A nanobody against an Asgard SCP2 domain-containing protein

The target was an SCP2 domain-containing protein from the Asgard group, possibly just one domain of it.

Target sequence: MIASKLYNFLEGYFPNNPGLMNFLKPGAMWEYIIKSPNLDGEQSQTVLTFHLLKQSDDSLEMVEGPAPAKPDLILYFTEKAILNIITGSPPAEQYYDLYRKIMTHPTEDMDIDYKINKSRLKLWRKGYRLWSKIYKFSHIRR

Starting nanobody, numbered sequentially along the chain: QVQLVESGGGLVQPGRSLRLSCAASGYTVSDGKTAWYRQAPGKQRELVASIPGDNTTTYADSVKGRFTISRDNGKNTVYLQMNSLKPEDTAVYYCNVLLGRYWGQGTQVTVSS

Structure prediction before any mutation:
Amino acid sequence: MIASKLYNFLEGYFPNNPGLMNFLKPGAMWEYIIKSPNLDGEQSQTVLTFHLLKQSDDSLEMVEGPAPAKPDLILYFTEKAILNIITGSPPAEQYYDLYRKIMTHPTEDMDIDYKINKSRLKLWRKGYRLWSKIYKFSHIRR
Amino acid sequence: QVQLVESGGGLVQPGRSLRLSCAASGYTVSDGKTAWYRQAPGKQRELVASIPGDNTTTYADSVKGRFTISRDNGKNTVYLQMNSLKPEDTAVYYCNVLLGRYWGQGTQVTVSS
């Protein structure tokens, strides 16, 4: 899928699902890097970069391109992985269930990674401790 | 600048063991998922094992029960313990972080009599 079509498809989901950042304070920011499958080469290509910013308790802004400041998390998906997760327009709990299933059973063209991009203390001040507990995003709890 | 350096490969007889290491610099291995891949001649690179920060490890079916992935956060190093090696395990083994963004140079494992 070409980058502009992919972005428009994802924009139909993410801004309509502020529950993904429930419990986080405004100013929480994630960068998404969508990758081609790593089937034939040593480096997969970035297909699309965008970021989400929590503006208020019920508002997520989605913007194409890299985050303008250091994001809290950087989230990596193969194109197939992110499309597989969002296709049913899942609410946040189901989104994170699907995320965990792919994380624990990856394939060459369906895979996910992440980078925790701020200190544990900075993340906890923004509400990530409760968020990670509720949505079982256990990578931050350590 | 992220660098991954694999070591521990070699030539061994079937049934023996090897331990691979992936030493990281410029990247903290507990902040994301580290994966071991392997590539045999003429074949596509395949996932062998992965370890995210919460230690929810995964394994390819072909290595379950024989290989163990682990992480030492103090040494910023991820290991692959390979027991009961078979000729089919012969490959170059690579570590990878951030979904293919950074790869090590690879370490050769050859299992042959």

Every structure and binding outcome here was computed, and none was measured.

We began with Leu99→Thr in the nanobody's CDR3. The leucine lay against the target's Lys35, Tyr76, Phe77 and Asp111 through Asp113, with a backbone hydrogen bond to Asp113. By the model's reckoning, this variant was a far weaker binder than the starting design. It could not be placed reliably, perhaps because threonine was too short and polar to cover that patch of strands.

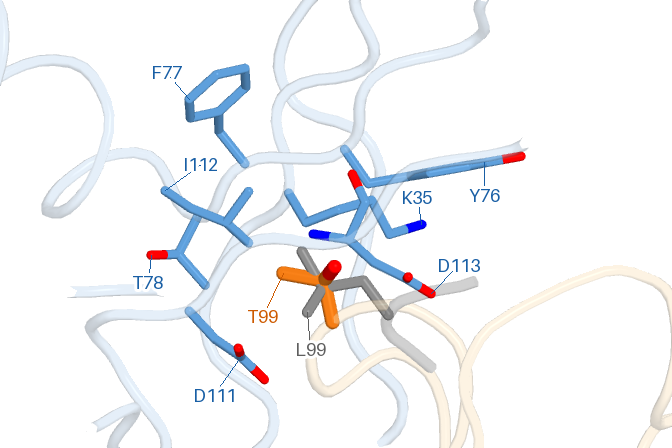
Leu99→Thr near the target's Tyr76, Phe77 and Ile112, with the old side chain gray, the new one orange and target residues blue. Each close-up shows one of several predicted models, with close polar atoms joined by dashes; some don't hold up in repeat predictions, and the text doesn't count them.

Next came Gly100→Thr, also in CDR3, where glycine only grazed the target's Asn38, Gln43 and Ser44. With threonine in place, predicted binding was much worse. No dependable pose emerged, so contacts could not explain the drop.

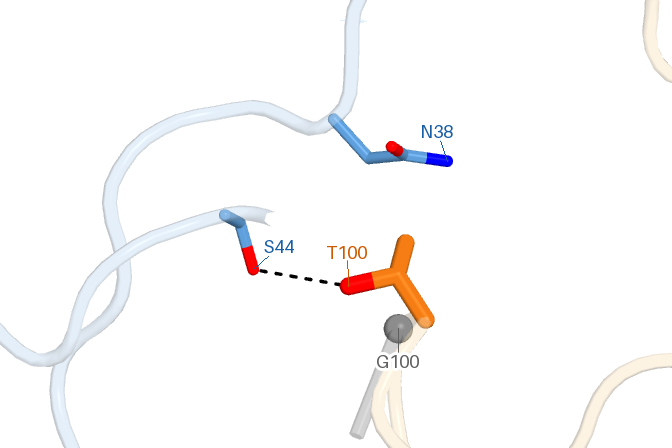
Gly100→Thr beside the target's Asn38 and Ser44.

We then paired Leu99→Asn, at the position covering the strands, with Arg101→Gln, whose arginine brushed the target's Lys35 and Tyr76. This variant was predicted to be far weaker than the working design, still our starting sequence. Gln101 made a backbone hydrogen bond to the target's Gln43, while Asn99 kept Tyr76 and Asp113 but lost Lys35, Phe77, Asp111 and Ile112. Reduced nonpolar coverage was a plausible cause, though either replacement could have contributed.

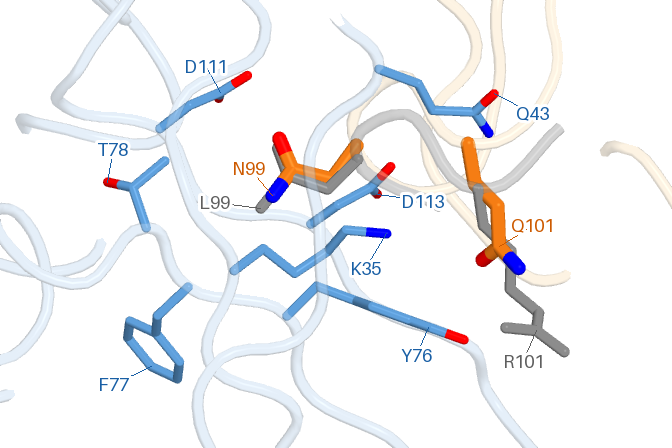
Leu99→Asn and Arg101→Gln with the target's Gln43, Tyr76 and Asp113.

In CDR1, Gly32→Lys replaced a residue in faint contact with the target's Asp113 and Tyr114. The model rated it a much weaker binder and found no convincing placement. There may have been no room for a long side chain so near that strand.

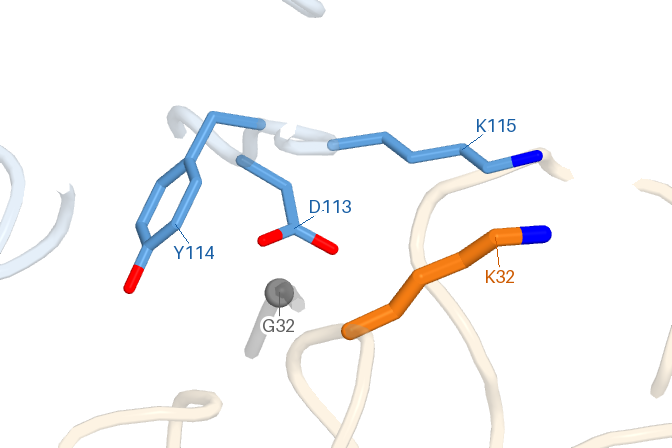
Gly32→Lys beside the target's Asp113, Tyr114 and Lys115.

Another variant combined Asn55→Glu, at a CDR2 position without steady target contact, and Leu99→Val, at the Tyr76 and Phe77 patch. With both in place, predicted binding fell sharply and the pose was uncertain. Valine may have lacked leucine's reach, but the added charge could also have mattered.

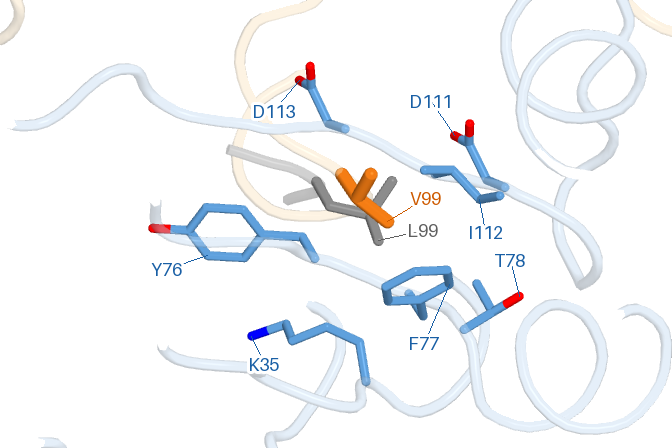
Leu99→Val with the target's Tyr76, Phe77 and Ile112.

Then came Lys33→Trp with Leu99→Tyr. Alongside the leucine's strand contacts, CDR1's Lys33 touched the target's Met103, formed a salt bridge with Asp111, and hydrogen-bonded to Ile112 and Asp113. The variant was expected to bind far more weakly than the working design. It had no reliable pose. Tryptophan could not supply the salt bridge, and either ring may have crowded the site.

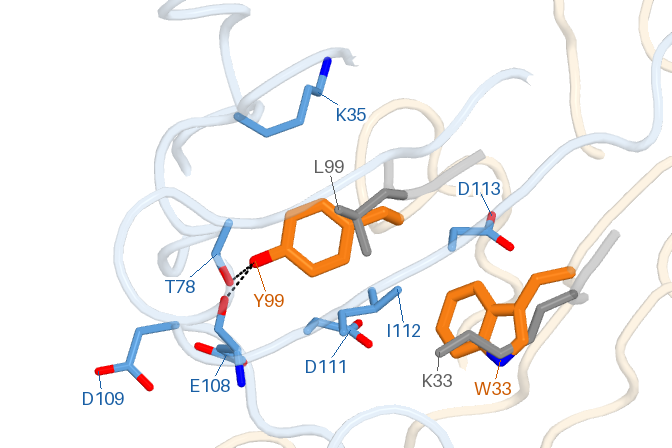
Lys33→Trp and Leu99→Tyr near the target's Asp111, Ile112 and Asp113.

Gly53→Pro changed a CDR2 residue whose backbone hydrogen-bonded to the target's Tyr114. By the model's reckoning, this was a much weaker binder. Proline touched Tyr114 and His139, but the hydrogen bond disappeared, as did the backbone bond between binder Asp31 and target Ile116. Rigid and lacking an amide hydrogen, proline probably disturbed how the loops met the target.

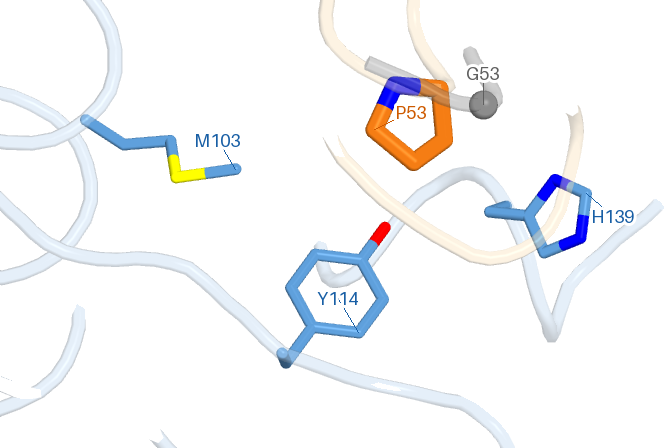
Gly53→Pro with the target's Met103, Tyr114 and His139.

Thr58→Ile and Gly100→Tyr came together. CDR2's threonine rested on the target's Thr104, and the glycine skimmed the Asn38 loop. With this pair, the binder was predicted to bind far better, and it became the working design. Ile58 kept Thr104 and added Pro106, while Tyr100 reached Lys35, Pro37, Asn38 and Ser44. Both probably buried more surface, and this comparison could not divide the credit.

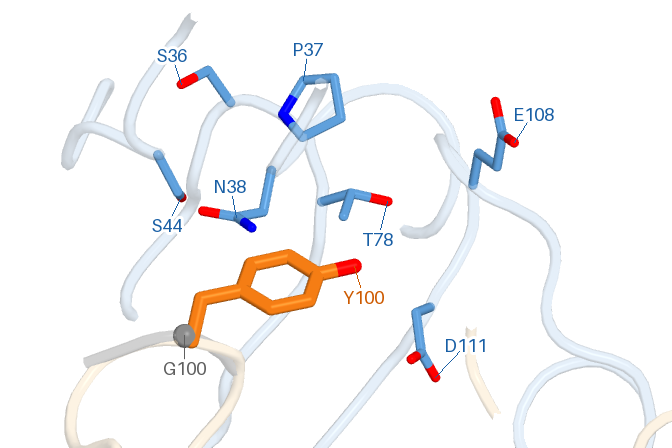
Gly100→Tyr with the target's Pro37, Asn38 and Ser44.

Ile58→Tyr followed, at the position now touching the target's Thr104 and Pro106. The variant was a stronger predicted binder and was carried forward. Tyrosine added His105, suggesting that a broad ring suited this stretch where helix became loop. Binder Leu47 gained contact with target Pro106, and binder Leu99 a backbone hydrogen bond to target Lys35, although binder Asp54 lost its bond to target Ser138.

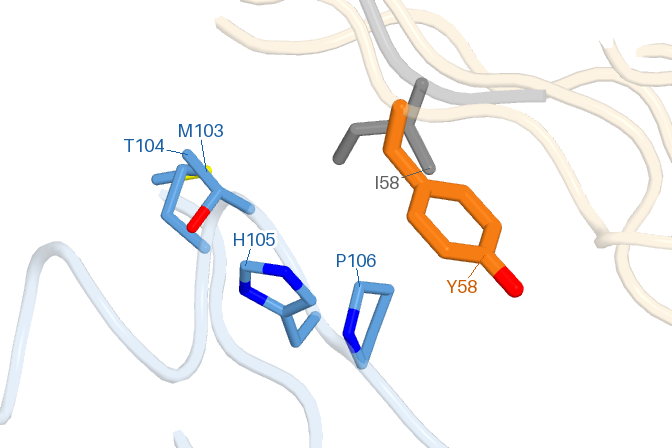
Ile58→Tyr with the target's Thr104, His105 and Pro106.

We next tried Leu98→Val with Leu99→Lys. Leu98 lay against the target's Tyr76 and Lys115, Leu99 covered the adjoining patch, and both made backbone hydrogen bonds to Asp113. The model judged this variant far weaker than the working design. The pose shifted, leaving Val98 on the target's Asp111 and Asp113 and Lys99 on Tyr76 alone. A new salt bridge between binder Arg45 and target Glu108 apparently could not offset the lost backbone bonds.

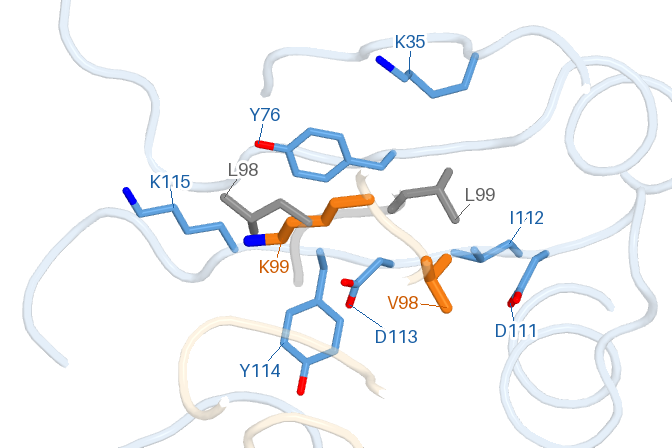
Leu98→Val and Leu99→Lys with the target's Tyr76, Asp111 and Asp113.

Tyr100→Asn replaced the ring lying against the target's Pro37, Asn38, Ser44 and Thr78. With asparagine there, predicted binding was much worse. Only the Asn38 contact survived, and binder Leu99 lost its bond to target Lys35. This single replacement suggested that the ring both covered the target's loop and steadied CDR3.

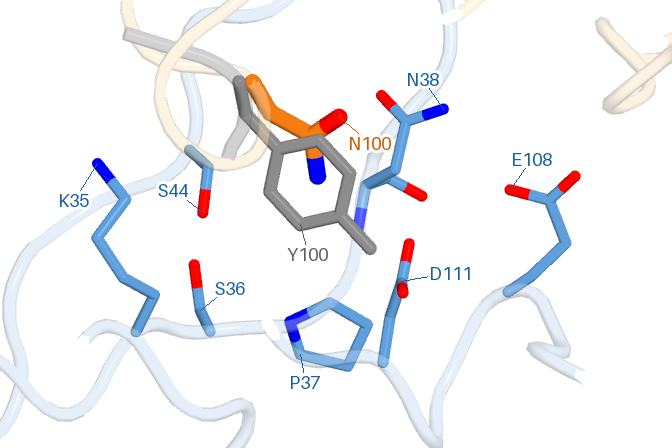
Tyr100→Asn with the target's Lys35, Pro37, Asn38 and Ser44.

Lys33→Phe was paired with Pro52→Leu. The lysine held the salt bridge to the target's Asp111, and CDR2's proline touched Tyr114. This variant was expected to be far weaker than the working design. No trustworthy pose was found. Losing the positive charge was again a suspect, but the leucine's effect could not be separated.

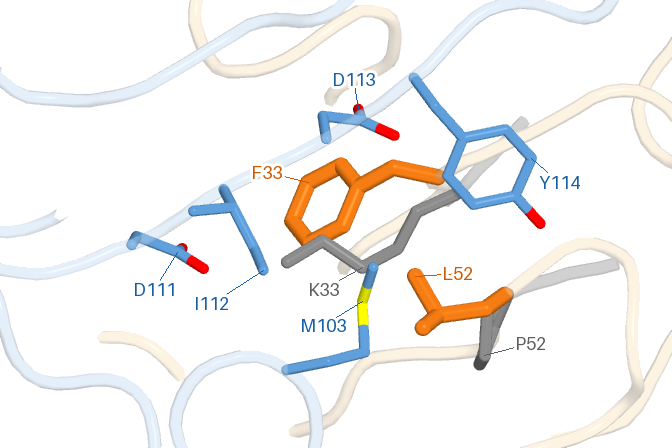
Lys33→Phe and Pro52→Leu, laid onto the earlier design's pose, with the target's Asp111, Asp113 and Tyr114.

Asp54→Glu, at a CDR2 residue touching the target's His139, came with Tyr100→Gly, at the ring against the Asn38 loop. By the model's reckoning, binding was far weaker. Glu54 still touched His139, but Gly100 made no steady contact, and binder Leu99 again lost its bond to target Lys35. The missing ring seemed the likelier cause.

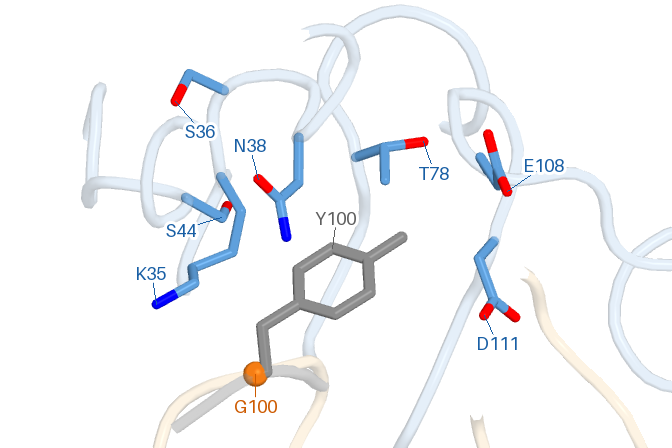
Tyr100→Gly with the target's Lys35, Asn38, Ser44 and Thr78.

Asp31→Asn was combined with Tyr100→Asn, at that same ring. CDR1's aspartate lay against the target's Ile116, bonded to it backbone to backbone, and formed a salt bridge with Arg120. With both replacements, predicted binding dropped steeply. Asn31 kept Ile116 and hydrogen-bonded to Arg120, whereas Asn100 had no lasting contact. Since Tyr100→Asn alone had already caused a large drop, this said little about position 31.

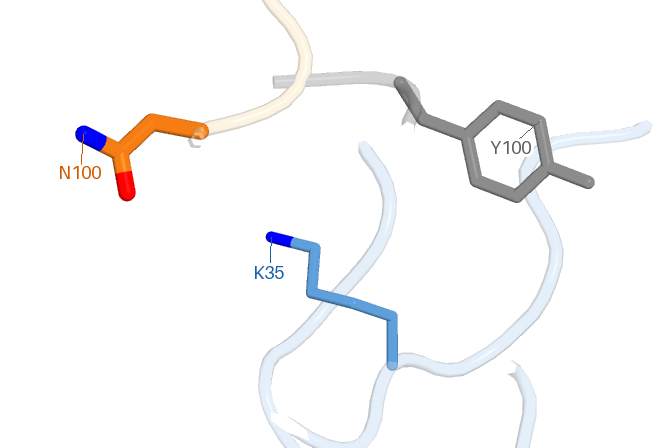
Tyr100→Asn beside the target's Lys35, with the old binder laid onto the new pose.

Asp31→Glu and Leu99→Met changed the partner of the target's Arg120 and the leucine over its Tyr76 and Phe77. This variant was a weaker predicted binder, though the loss was less severe. Glu31 kept Ile116 but lost the salt bridge. Met99 retained the leucine's contacts and added the target's Thr78 and Asp113, while binder Tyr100 lost Thr78. The missing salt bridge or competition within CDR3 might have accounted for the decline.

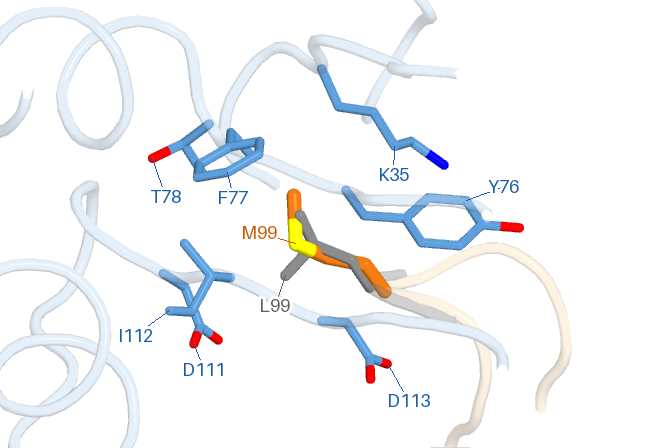
Leu99→Met with the target's Tyr76, Phe77, Thr78 and Ile112.

Pro52→Phe replaced the CDR2 proline resting on the target's Tyr114. The model rated this variant a stronger binder, and it became the working design. Phenylalanine kept Tyr114 and reached Met103 and Ile112, probably filling a hydrophobic patch that proline left exposed. Binder Thr56 gained target Met103 as binder Lys33 lost it, and binder Tyr58 gave up target Thr104 and His105.

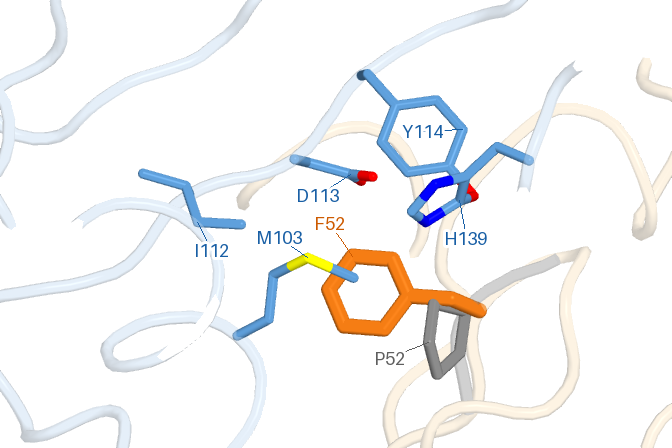
Pro52→Phe with the target's Met103, Ile112 and Tyr114.

That was the best design overall. It carried Pro52→Phe, Thr58→Tyr and Gly100→Tyr, had a confidently modelled interface, and was predicted to bind far better than the start.

Final sequence: QVQLVESGGGLVQPGRSLRLSCAASGYTVSDGKTAWYRQAPGKQRELVASIFGDNTTYYADSVKGRFTISRDNGKNTVYLQMNSLKPEDTAVYYCNVLLYRYWGQGTQVTVSS

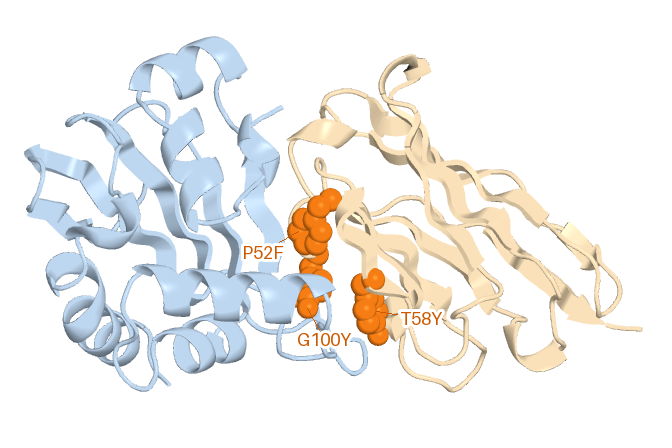
The whole final complex, with the target pale blue, the binder pale orange and side chains differing from the start as orange spheres.

So what did this target want? The predictions favored a binder that hydrogen-bonded along the target's Ile112 to Ile116 strand through Asp31, Lys33, Gly53, Leu98 and Leu99. They favored leucine at 99 over the target's Tyr76 and Phe77, and were consistent with keeping lysine at 33 for Asp111, aspartate at 31 and leucine at 98, although those three were only changed in pairs. Around that core they favored aromatic rings: Phe52 on the target's Met103, Ile112 and Tyr114, Tyr58 on Pro106, and Tyr100 against the loop at Pro37 and Asn38. They argued against lysine at 32, proline at 53, short polar residues at 99, and small side chains at 100.